Antibody substitutions against a Clostridium DUF2922 protein

The target is a DUF2922 domain-containing protein from Clostridium, possibly a single domain of it. The site is a patch of hydrophobic and charged side chains spread over a strand, a helix and neighbouring loops. All structures and outcomes here come from computation, not laboratory measurement.

Target sequence: MATTTTIVMSFKDPVEKTFKLSVRDVNPEINEDNINALMDNIVANNVIETEYGALASKEKAEVIVKEVTEVNLV

Starting antibody Fv: VH: EVQLVESGGGLVQPGRSLRLSCAASGFTLSNSRMHWARQVPGKGLEWVSGIRGSDGTTEYADSVKGRFAMSRDNAKNSLYLEMNSLRTEDTALYYCAKHVLSENAEDILGKLVWGQGTTVTVSS VL: DIQMTQSPSSLSASVGDRVTITCRASQSVDIFLSWYQQKPGKAPKLLINSASSLQSGVPPWFSGSGSGTDFTLTISSLQPEDFATYYCQQYLSKRLTFGQGTKVEIK

In silico complex, binder last:
Amino acid sequence: MATTTTIVMSFKDPVEKTFKLSVRDVNPEINEDNINALMDNIVANNVIETEYGALASKEKAEVIVKEVTEVNLV
Amino acid sequence: EVQLVESGGGLVQPGRSLRLSCAASGFTLSNSRMHWARQVPGKGLEWVSGIRGSDGTTEYADSVKGRFAMSRDNAKNSLYLEMNSLRTEDTALYYCAKHVLSENAEDILGKLVWGQGTTVTVSS
Amino acid sequence: DIQMTQSPSSLSASVGDRVTITCRASQSVDIFLSWYQQKPGKAPKLLINSASSLQSGVPPWFSGSGSGTDFTLTISSLQPEDFATYYCQQYLSKRLTFGQGTKVEIK
Repeated sequence: MATTTTIVMSFKDPVEKTFKLSVRDVNPEINEDNINALMDNIVANNVIETEYGALASKEKAEVIVKEVTEVNLV
Repeated sequence: EVQLVESGGGLVQPGRSLRLSCAASGFTLSNSRMHWARQVPGKGLEWVSGIRGSDGTTEYADSVKGRFAMSRDNAKNSLYLEMNSLRTEDTALYYCAKHVLSENAEDILGKLVWGQGTTVTVSS
Repeated sequence: DIQMTQSPSSLSASVGDRVTITCRASQSVDIFLSWYQQKPGKAPKLLINSASSLQSGVPPWFSGSGSGTDFTLTISSLQPEDFATYYCQQYLSKRLTFGQGTKVEIK
């Protein structure tokens, strides 16, 4: 059985258009404070820039947990 | 397909100038954060400069600030590095690199696409 | 600038060995850290972004971990094609910085 965790983050750019960004294979212990800090860093440090400029504000965050169980074939 | 092709390298004497070019294809240069990086043969990578896609603002490593100037020509979809007052320690393979960015992109943080590089040798 | 310090500078290993490379940032870079592989005469190849996200097409015996200031690249079972130089690189700051590199050589 294999489990992976993905964060999906949504931001508003300077023209209020939504920009979605995901990070795969994150530490499964990631919590709400970690995600808020990550998103704050992306905005504060202009880590991502669109054609309209740096991302302006946080909008939404989701955690996706995928679990894969191998099925034995005979 | 994103492609970056560097050119303009060569052998030059200390104190002289050289202009590097990076021809971009497969994307619009004016929308992209771009960088120059360099690598001394057999040594590590060093960031040299960056240019912001949205407004063309530039940043430089302290080792080259005041001597190098980074620019772009959006009509030619080309990036340039004007290197002045060259020193022997500027001898390196110079790469241009592009930050990957697309609207609603998955998994793009920290991704760079690199060219093959152009060699600059500064020696007497 | 945020300085990135890798350890070790070089190492010798045999096929099948577990290899661990560390990278320390002079200040927190959160998860904004990438690992690159470079072979002689080639441009750097991205292996891992965001500290732990394995790139498509990169072998599963590579993994990354860490956040803040301390990061690790692990090669769980070294293969012949993995003899290369590895670099960490932070991108929290617009002024990107690289570690000095770790050369992995055949023993």

Numbering runs sequentially along each chain, not by an antibody scheme. Antibody residues are marked heavy or light, and unmarked residues are the target's. At the start, heavy CDR-H3 lies along the strand around F19 and L21, heavy R33 and heavy R52 form salt bridges with E49, and the light chain meets L38, N41 and R24.

1. What does heavy A105E + light Y91V do to the starting design? It is predicted to improve binding. Heavy A105 makes a backbone hydrogen bond with K20, whereas the glutamate only grazes the strand. Heavy N104 now bonds to K20 instead, while heavy E103 gains contact with F19 and heavy E106 with R24. Light V91 keeps little of the tyrosine's packing on V47. CDR-H3 may be settling better along the strand, though neither substitution is tested alone. Both are carried forward.

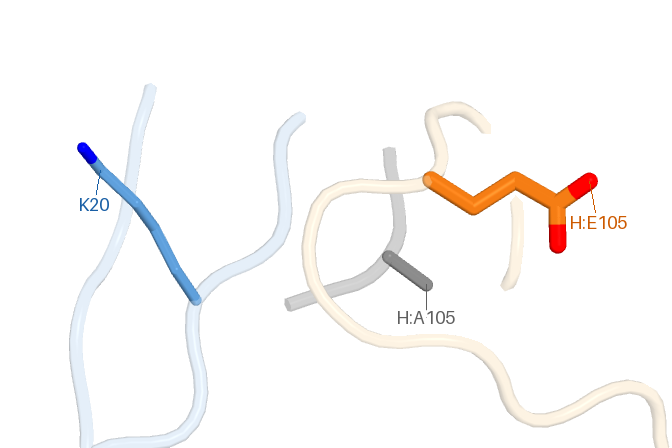
Heavy A105E beside target K20, with the old side chain gray, the new one orange and the target blue. Each close-up shows one of several predicted models, with close polar atoms joined by dashes; the discussion ignores those that don't recur across predictions.

2. How does heavy L101Q + heavy E105A + light L92G compare with the best design so far? It underperforms badly in silico and is set aside. The two leucines normally rest against F19 and T50, and against N41 and N45, respectively. The variant cannot be placed reliably, so its contacts are unknown, but a polar amide and a glycine plausibly give up useful nonpolar surface.

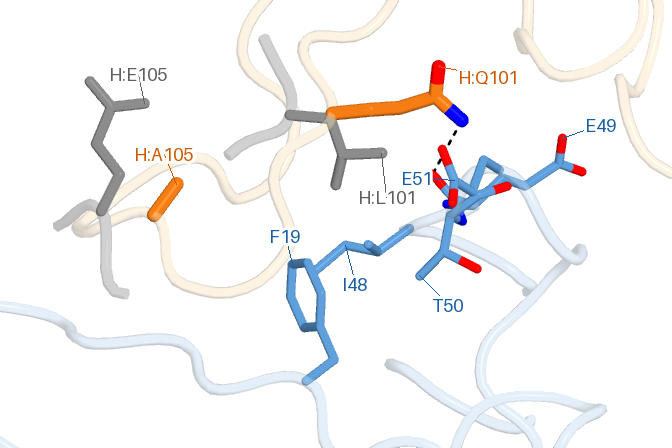
Heavy L101Q + heavy E105A near target F19, I48 and T50.

3. What comes of heavy R33K + heavy L101I + heavy D107E? The variant is expected to be a much weaker binder. Heavy K33 lacks the arginine's salt bridge to E49, and heavy I101 keeps F19 but loses T50. Heavy E107 lies against L21 and S22, without the aspartate's salt bridge to R24 or backbone bond to S22. Each substitution preserves charge or hydrophobicity, which suggests that reach and shape matter too.

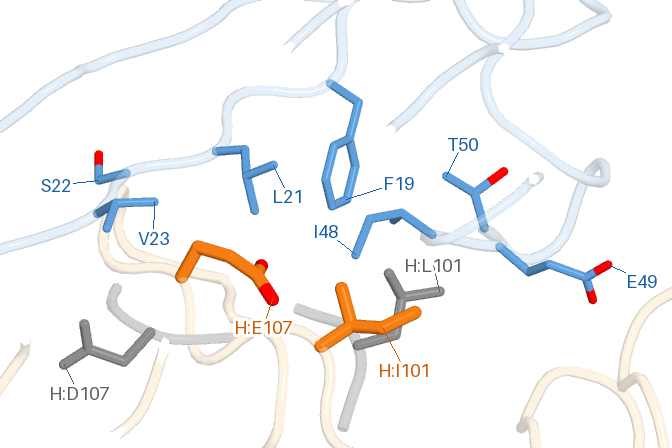
Heavy L101I + heavy D107E with target F19, L21, S22 and T50.

4. How does heavy N104S + light F32L + light S56N fare? It outperforms the best design so far in silico, and all three substitutions are kept. Light L32 retains the ring's contacts with L38 and V47 but not those with N41 and I42. Heavy S104 lets go of K20, and light N56 brushes R24, where the serine has no lasting contact. These changes, mostly losses, do not explain the gain.

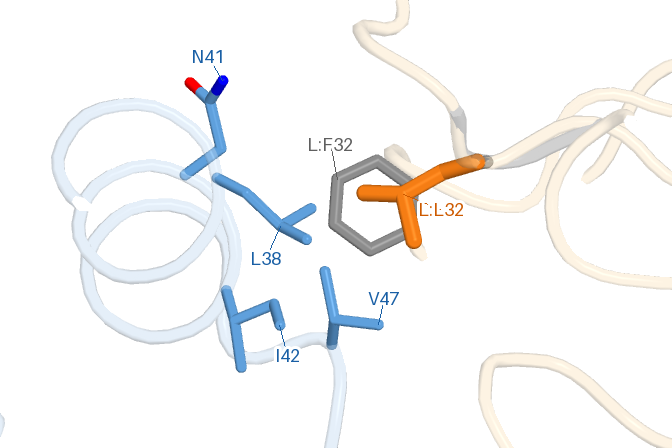
Light F32L among target L38, N41, I42 and V47.

5. What is the effect of heavy L109E + light D30S + light S50R? It is computed to be strongly unfavorable, with no dependable binding geometry. Heavy L109 sits against L21, I42 and I48, where a carboxylate would probably shed water without finding a partner. The step also replaces light D30, which hydrogen-bonds to N41 and the L38 backbone, and puts a long, charged side chain near V23. Any of these could contribute.

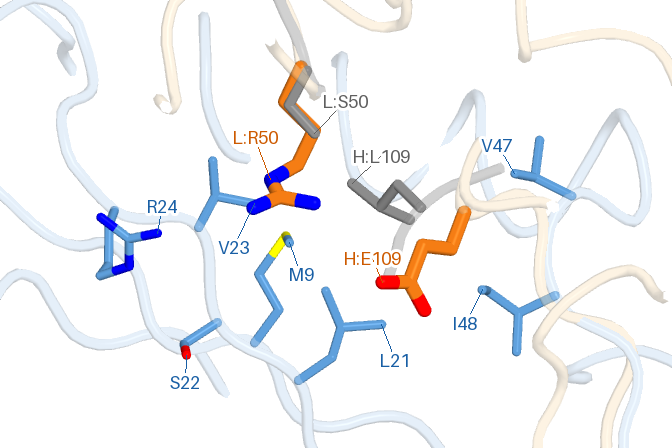
Heavy L109E + light S50R laid onto the earlier design's pose, near target L21, V23, R24 and I48.

6. What happens with heavy D107V + light D30W? The pair is predicted to impair binding severely. In the best design so far, heavy D107 rests on V23 and light D30 bonds to the helix. The variant's placement is too uncertain to give contacts, but a bulky tryptophan is unlikely to reproduce the hydrogen bonds of a small carboxylate.

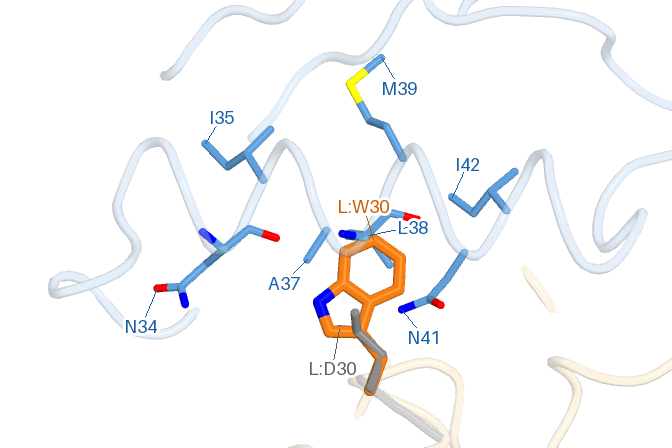
Light D30W overlaid on the earlier design's pose, beside target A37, L38 and N41.

7. Where does heavy L101R + light I31Y + light S53N lead? It gives what is expected to be a weaker binder. Heavy R101 trades packing on F19 and T50 for glancing contact with the E49 to E51 loop. Light Y31 reaches V23, V26 and I30 in place of L38, and light N53 loses the serine's bond to the R24 backbone. The salt bridge from heavy R33 to E49 also goes, and new hydrogen bonds to that loop apparently do not compensate.

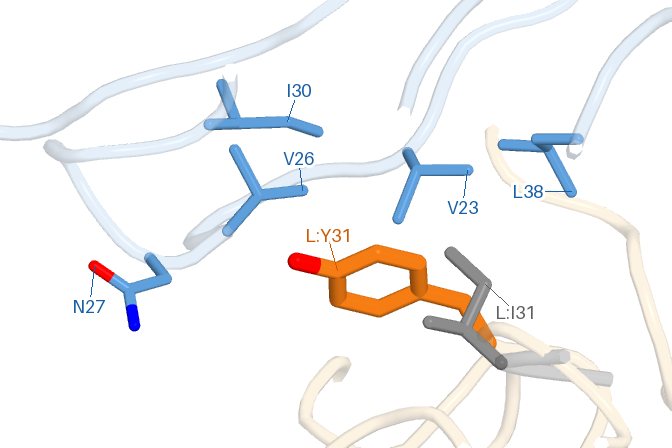
Light I31Y with target V23, V26, I30 and L38.

8. Does heavy R52K + light L92T help or hurt? It is computed to be unfavorable. Heavy K52 still touches E49 but forms no salt bridge, and light T92 only skims N41 and N45, which the leucine covers. Arginine's broad guanidinium may pair better with E49, and threonine may be too short, though their shares cannot be separated.

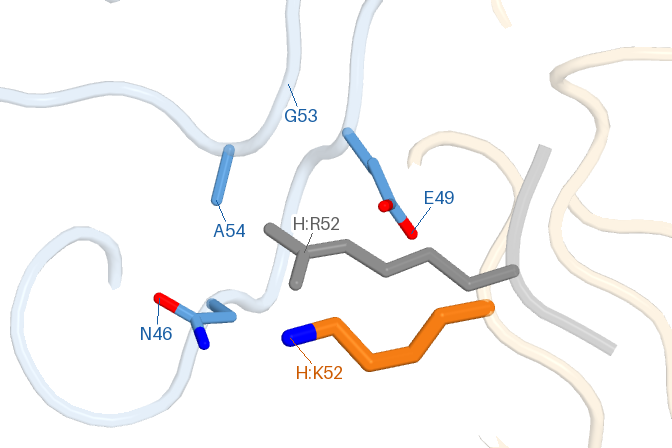
Heavy R52K near target N46 and E49.

9. What if the pair is heavy R52K + heavy L109Y? It underperforms by a wide margin in silico. The lysine again loses the salt bridge. Heavy Y109 contacts V47 and I48 but leaves L21 and I42, and neighbouring heavy I108 comes away from F19 and I48. Since step 8 shares the lysine and suffers less, the tyrosine probably adds a cost of its own.

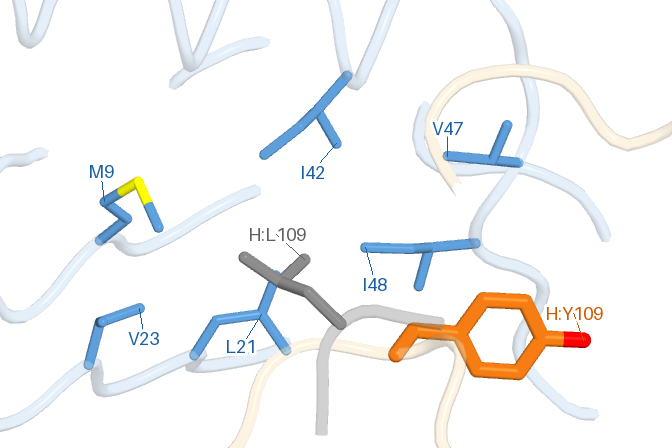
Heavy L109Y among target L21, I42, V47 and I48.

10. How does heavy L101Q + light L32F + light L92F turn out? It is predicted to impair binding. Light F32 regains N41 and I42, and light F92 keeps the leucine's partners, N41 and N45. Heavy Q101 exchanges packing on F19 and T50 for a hydrogen bond to the E49 backbone, while heavy I108 loses I48. Reduced hydrophobic contact from CDR-H3 is a plausible cause.

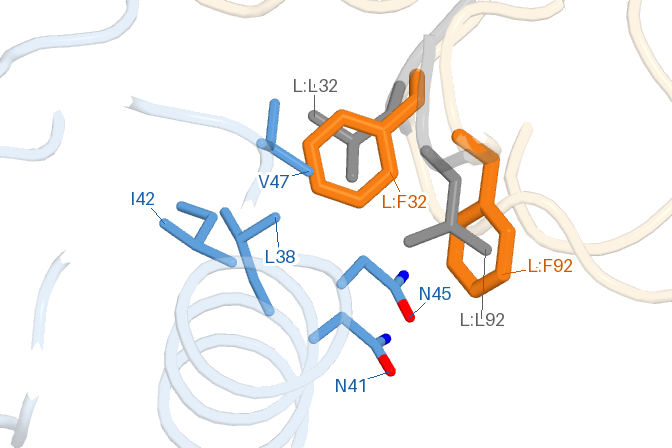
Light L32F + light L92F with target L38, N41, I42 and N45.

11. What follows from heavy R52W + heavy L109N + light S53T? A far weaker binder is expected, and no trustworthy complex emerges. The replaced residues supply a salt bridge to E49, packing on L21, I42 and I48, and a bond to the R24 backbone. Tryptophan has no charge to offer and asparagine is polar, so two anchors may be lost together.

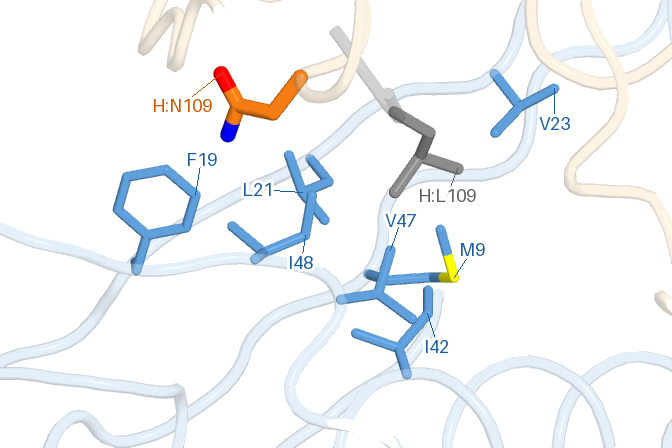
Heavy L109N with target L21, V23, I42 and I48.

12. What about heavy D107L + heavy L109I + light L92F? This step is computed to be highly unfavorable. Heavy L107 adds L21, I48 and a backbone bond with S22 to the existing V23 contact. However, heavy I109 has no stable hold on the target, light F92 drops N45, and both heavy L101 and heavy I108 lose F19. The new leucine may be taking over the hydrophobic patch at the expense of the rest of the loop.

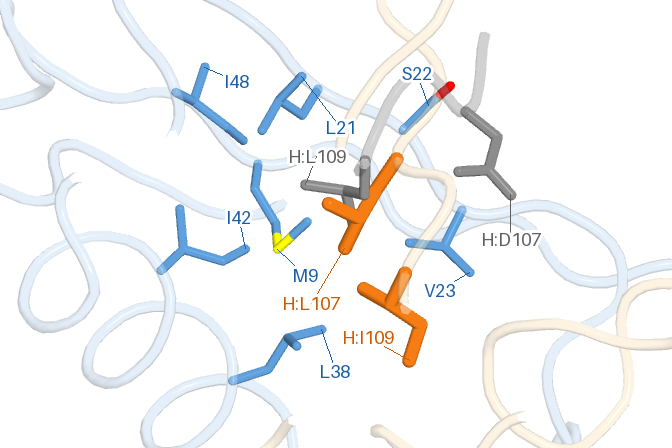
Heavy D107L + heavy L109I near target L21, S22, V23 and I48.

13. Which way does heavy E106N + light L32F move the design? It is predicted to impair binding greatly. Heavy N106 turns a faint contact with S22 into a backbone hydrogen bond, and light F32 again adds N41 and I42. These gains do not account for the result.

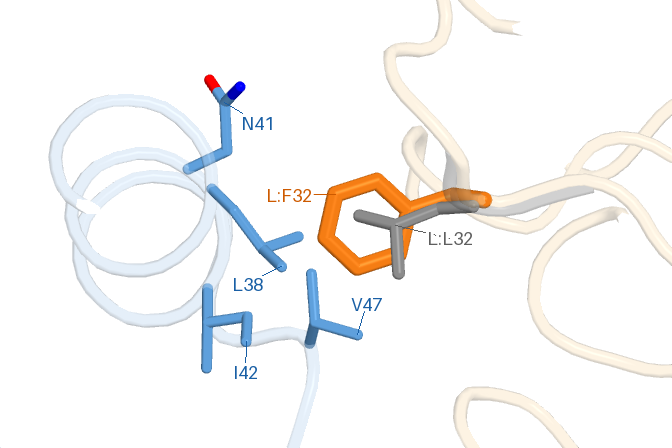
Light L32F beside target L38, N41, I42 and V47.

14. How does light D30E + light I31A perform? It underperforms sharply in silico, leaving the antibody's position unresolved. Both original residues lie against L38, and the aspartate also makes the hydrogen bonds to the helix. Glutamate keeps the charge but may overshoot those partners, while alanine removes most of the isoleucine's nonpolar surface.

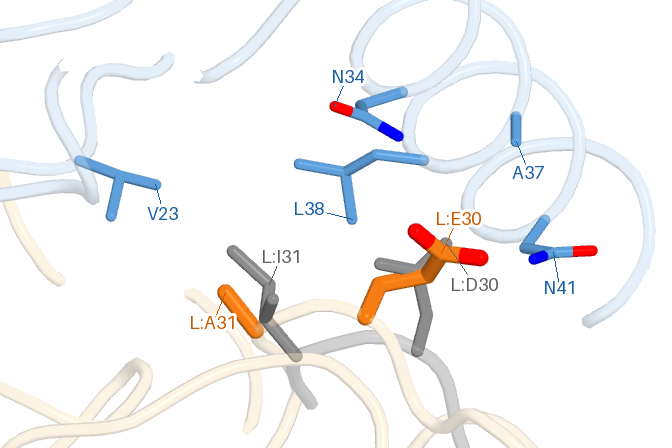
Light D30E + light I31A near target A37, L38 and N41.

15. What does light V91E + light L92Q bring? The variant is expected to be a weaker binder. Light E91, like the valine, hardly meets V47, and light Q92 keeps the packing on N41 and N45 while adding a hydrogen bond to N41. The contacts show no clear loss, though placing polar groups near V47 may carry a desolvation cost.

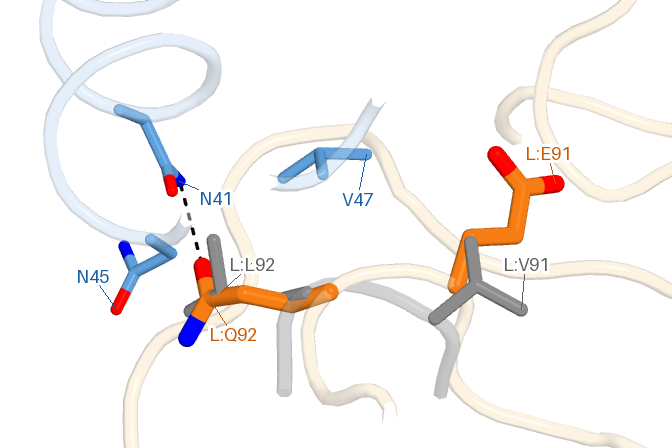
Light V91E + light L92Q with target N41, N45 and V47.

16. What results from heavy S54R + heavy L109F + light S53N? The combination is computed to be very unfavorable. Heavy R54 engages E49, E51 and Y52 on a loop the serine only brushes, and light N53 preserves the bond to R24. Heavy F109 keeps the leucine's partners and adds M9, V23 and V47. The contacts leave the loss unexplained, although the larger ring may crowd the patch.

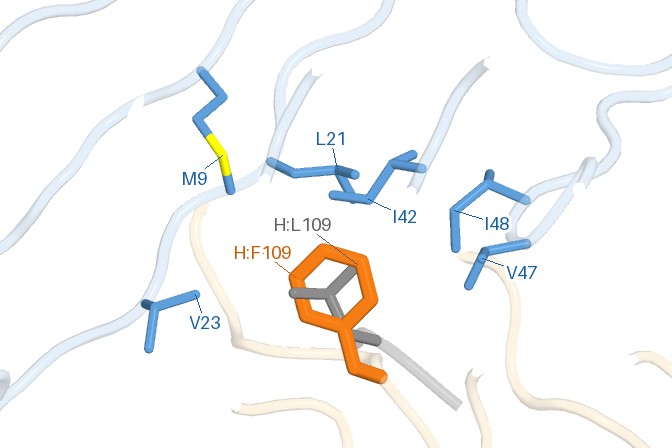
Heavy L109F among target M9, L21, V23, I42, V47 and I48.

The best design overall is the one from step 4, carrying heavy N104S + heavy A105E + light F32L + light S56N + light Y91V. It is predicted to bind far better than the start, and its interface is modelled with confidence.

Final design: VH: EVQLVESGGGLVQPGRSLRLSCAASGFTLSNSRMHWARQVPGKGLEWVSGIRGSDGTTEYADSVKGRFAMSRDNAKNSLYLEMNSLRTEDTALYYCAKHVLSESEEDILGKLVWGQGTTVTVSS VL: DIQMTQSPSSLSASVGDRVTITCRASQSVDILLSWYQQKPGKAPKLLINSASSLQNGVPPWFSGSGSGTDFTLTISSLQPEDFATYYCQQVLSKRLTFGQGTKVEIK

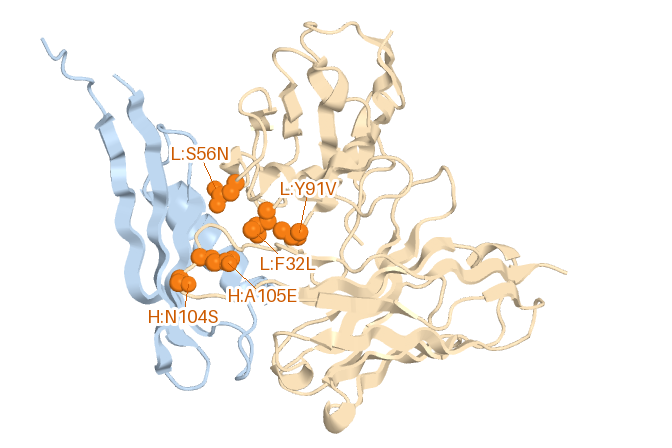
The whole final complex, with the target pale blue, the antibody pale orange and the side chains that differ from the start as orange spheres.

Because substitutions always come in groups, the preferences of single positions are inferences. At the centre of the site, the predictions favor aliphatic side chains: heavy L109 against L21, I42 and I48, heavy I108 against F19 and I48, and heavy L101 against F19 and T50. Every step that replaces heavy L109, whether with a charged, polar, aromatic or differently branched residue, does far worse. Along the helix, they favor light I31 and light L32 on L38, and light L92 on N41 and N45.

Around that core, the predictions favor polar groups of a particular reach: heavy R33 and heavy R52 paired with E49, light D30 bonded to N41 and the L38 backbone, and light CDR-L2 bonded to the backbone of R24 and D25. They also favor keeping heavy D107, and they tolerate change at heavy 104 and 105 and at light 32, 56 and 91. They argue against putting polar residues into the hydrophobic patch, treating swaps of like charge as harmless, and choosing a variant simply because it touches more of the target.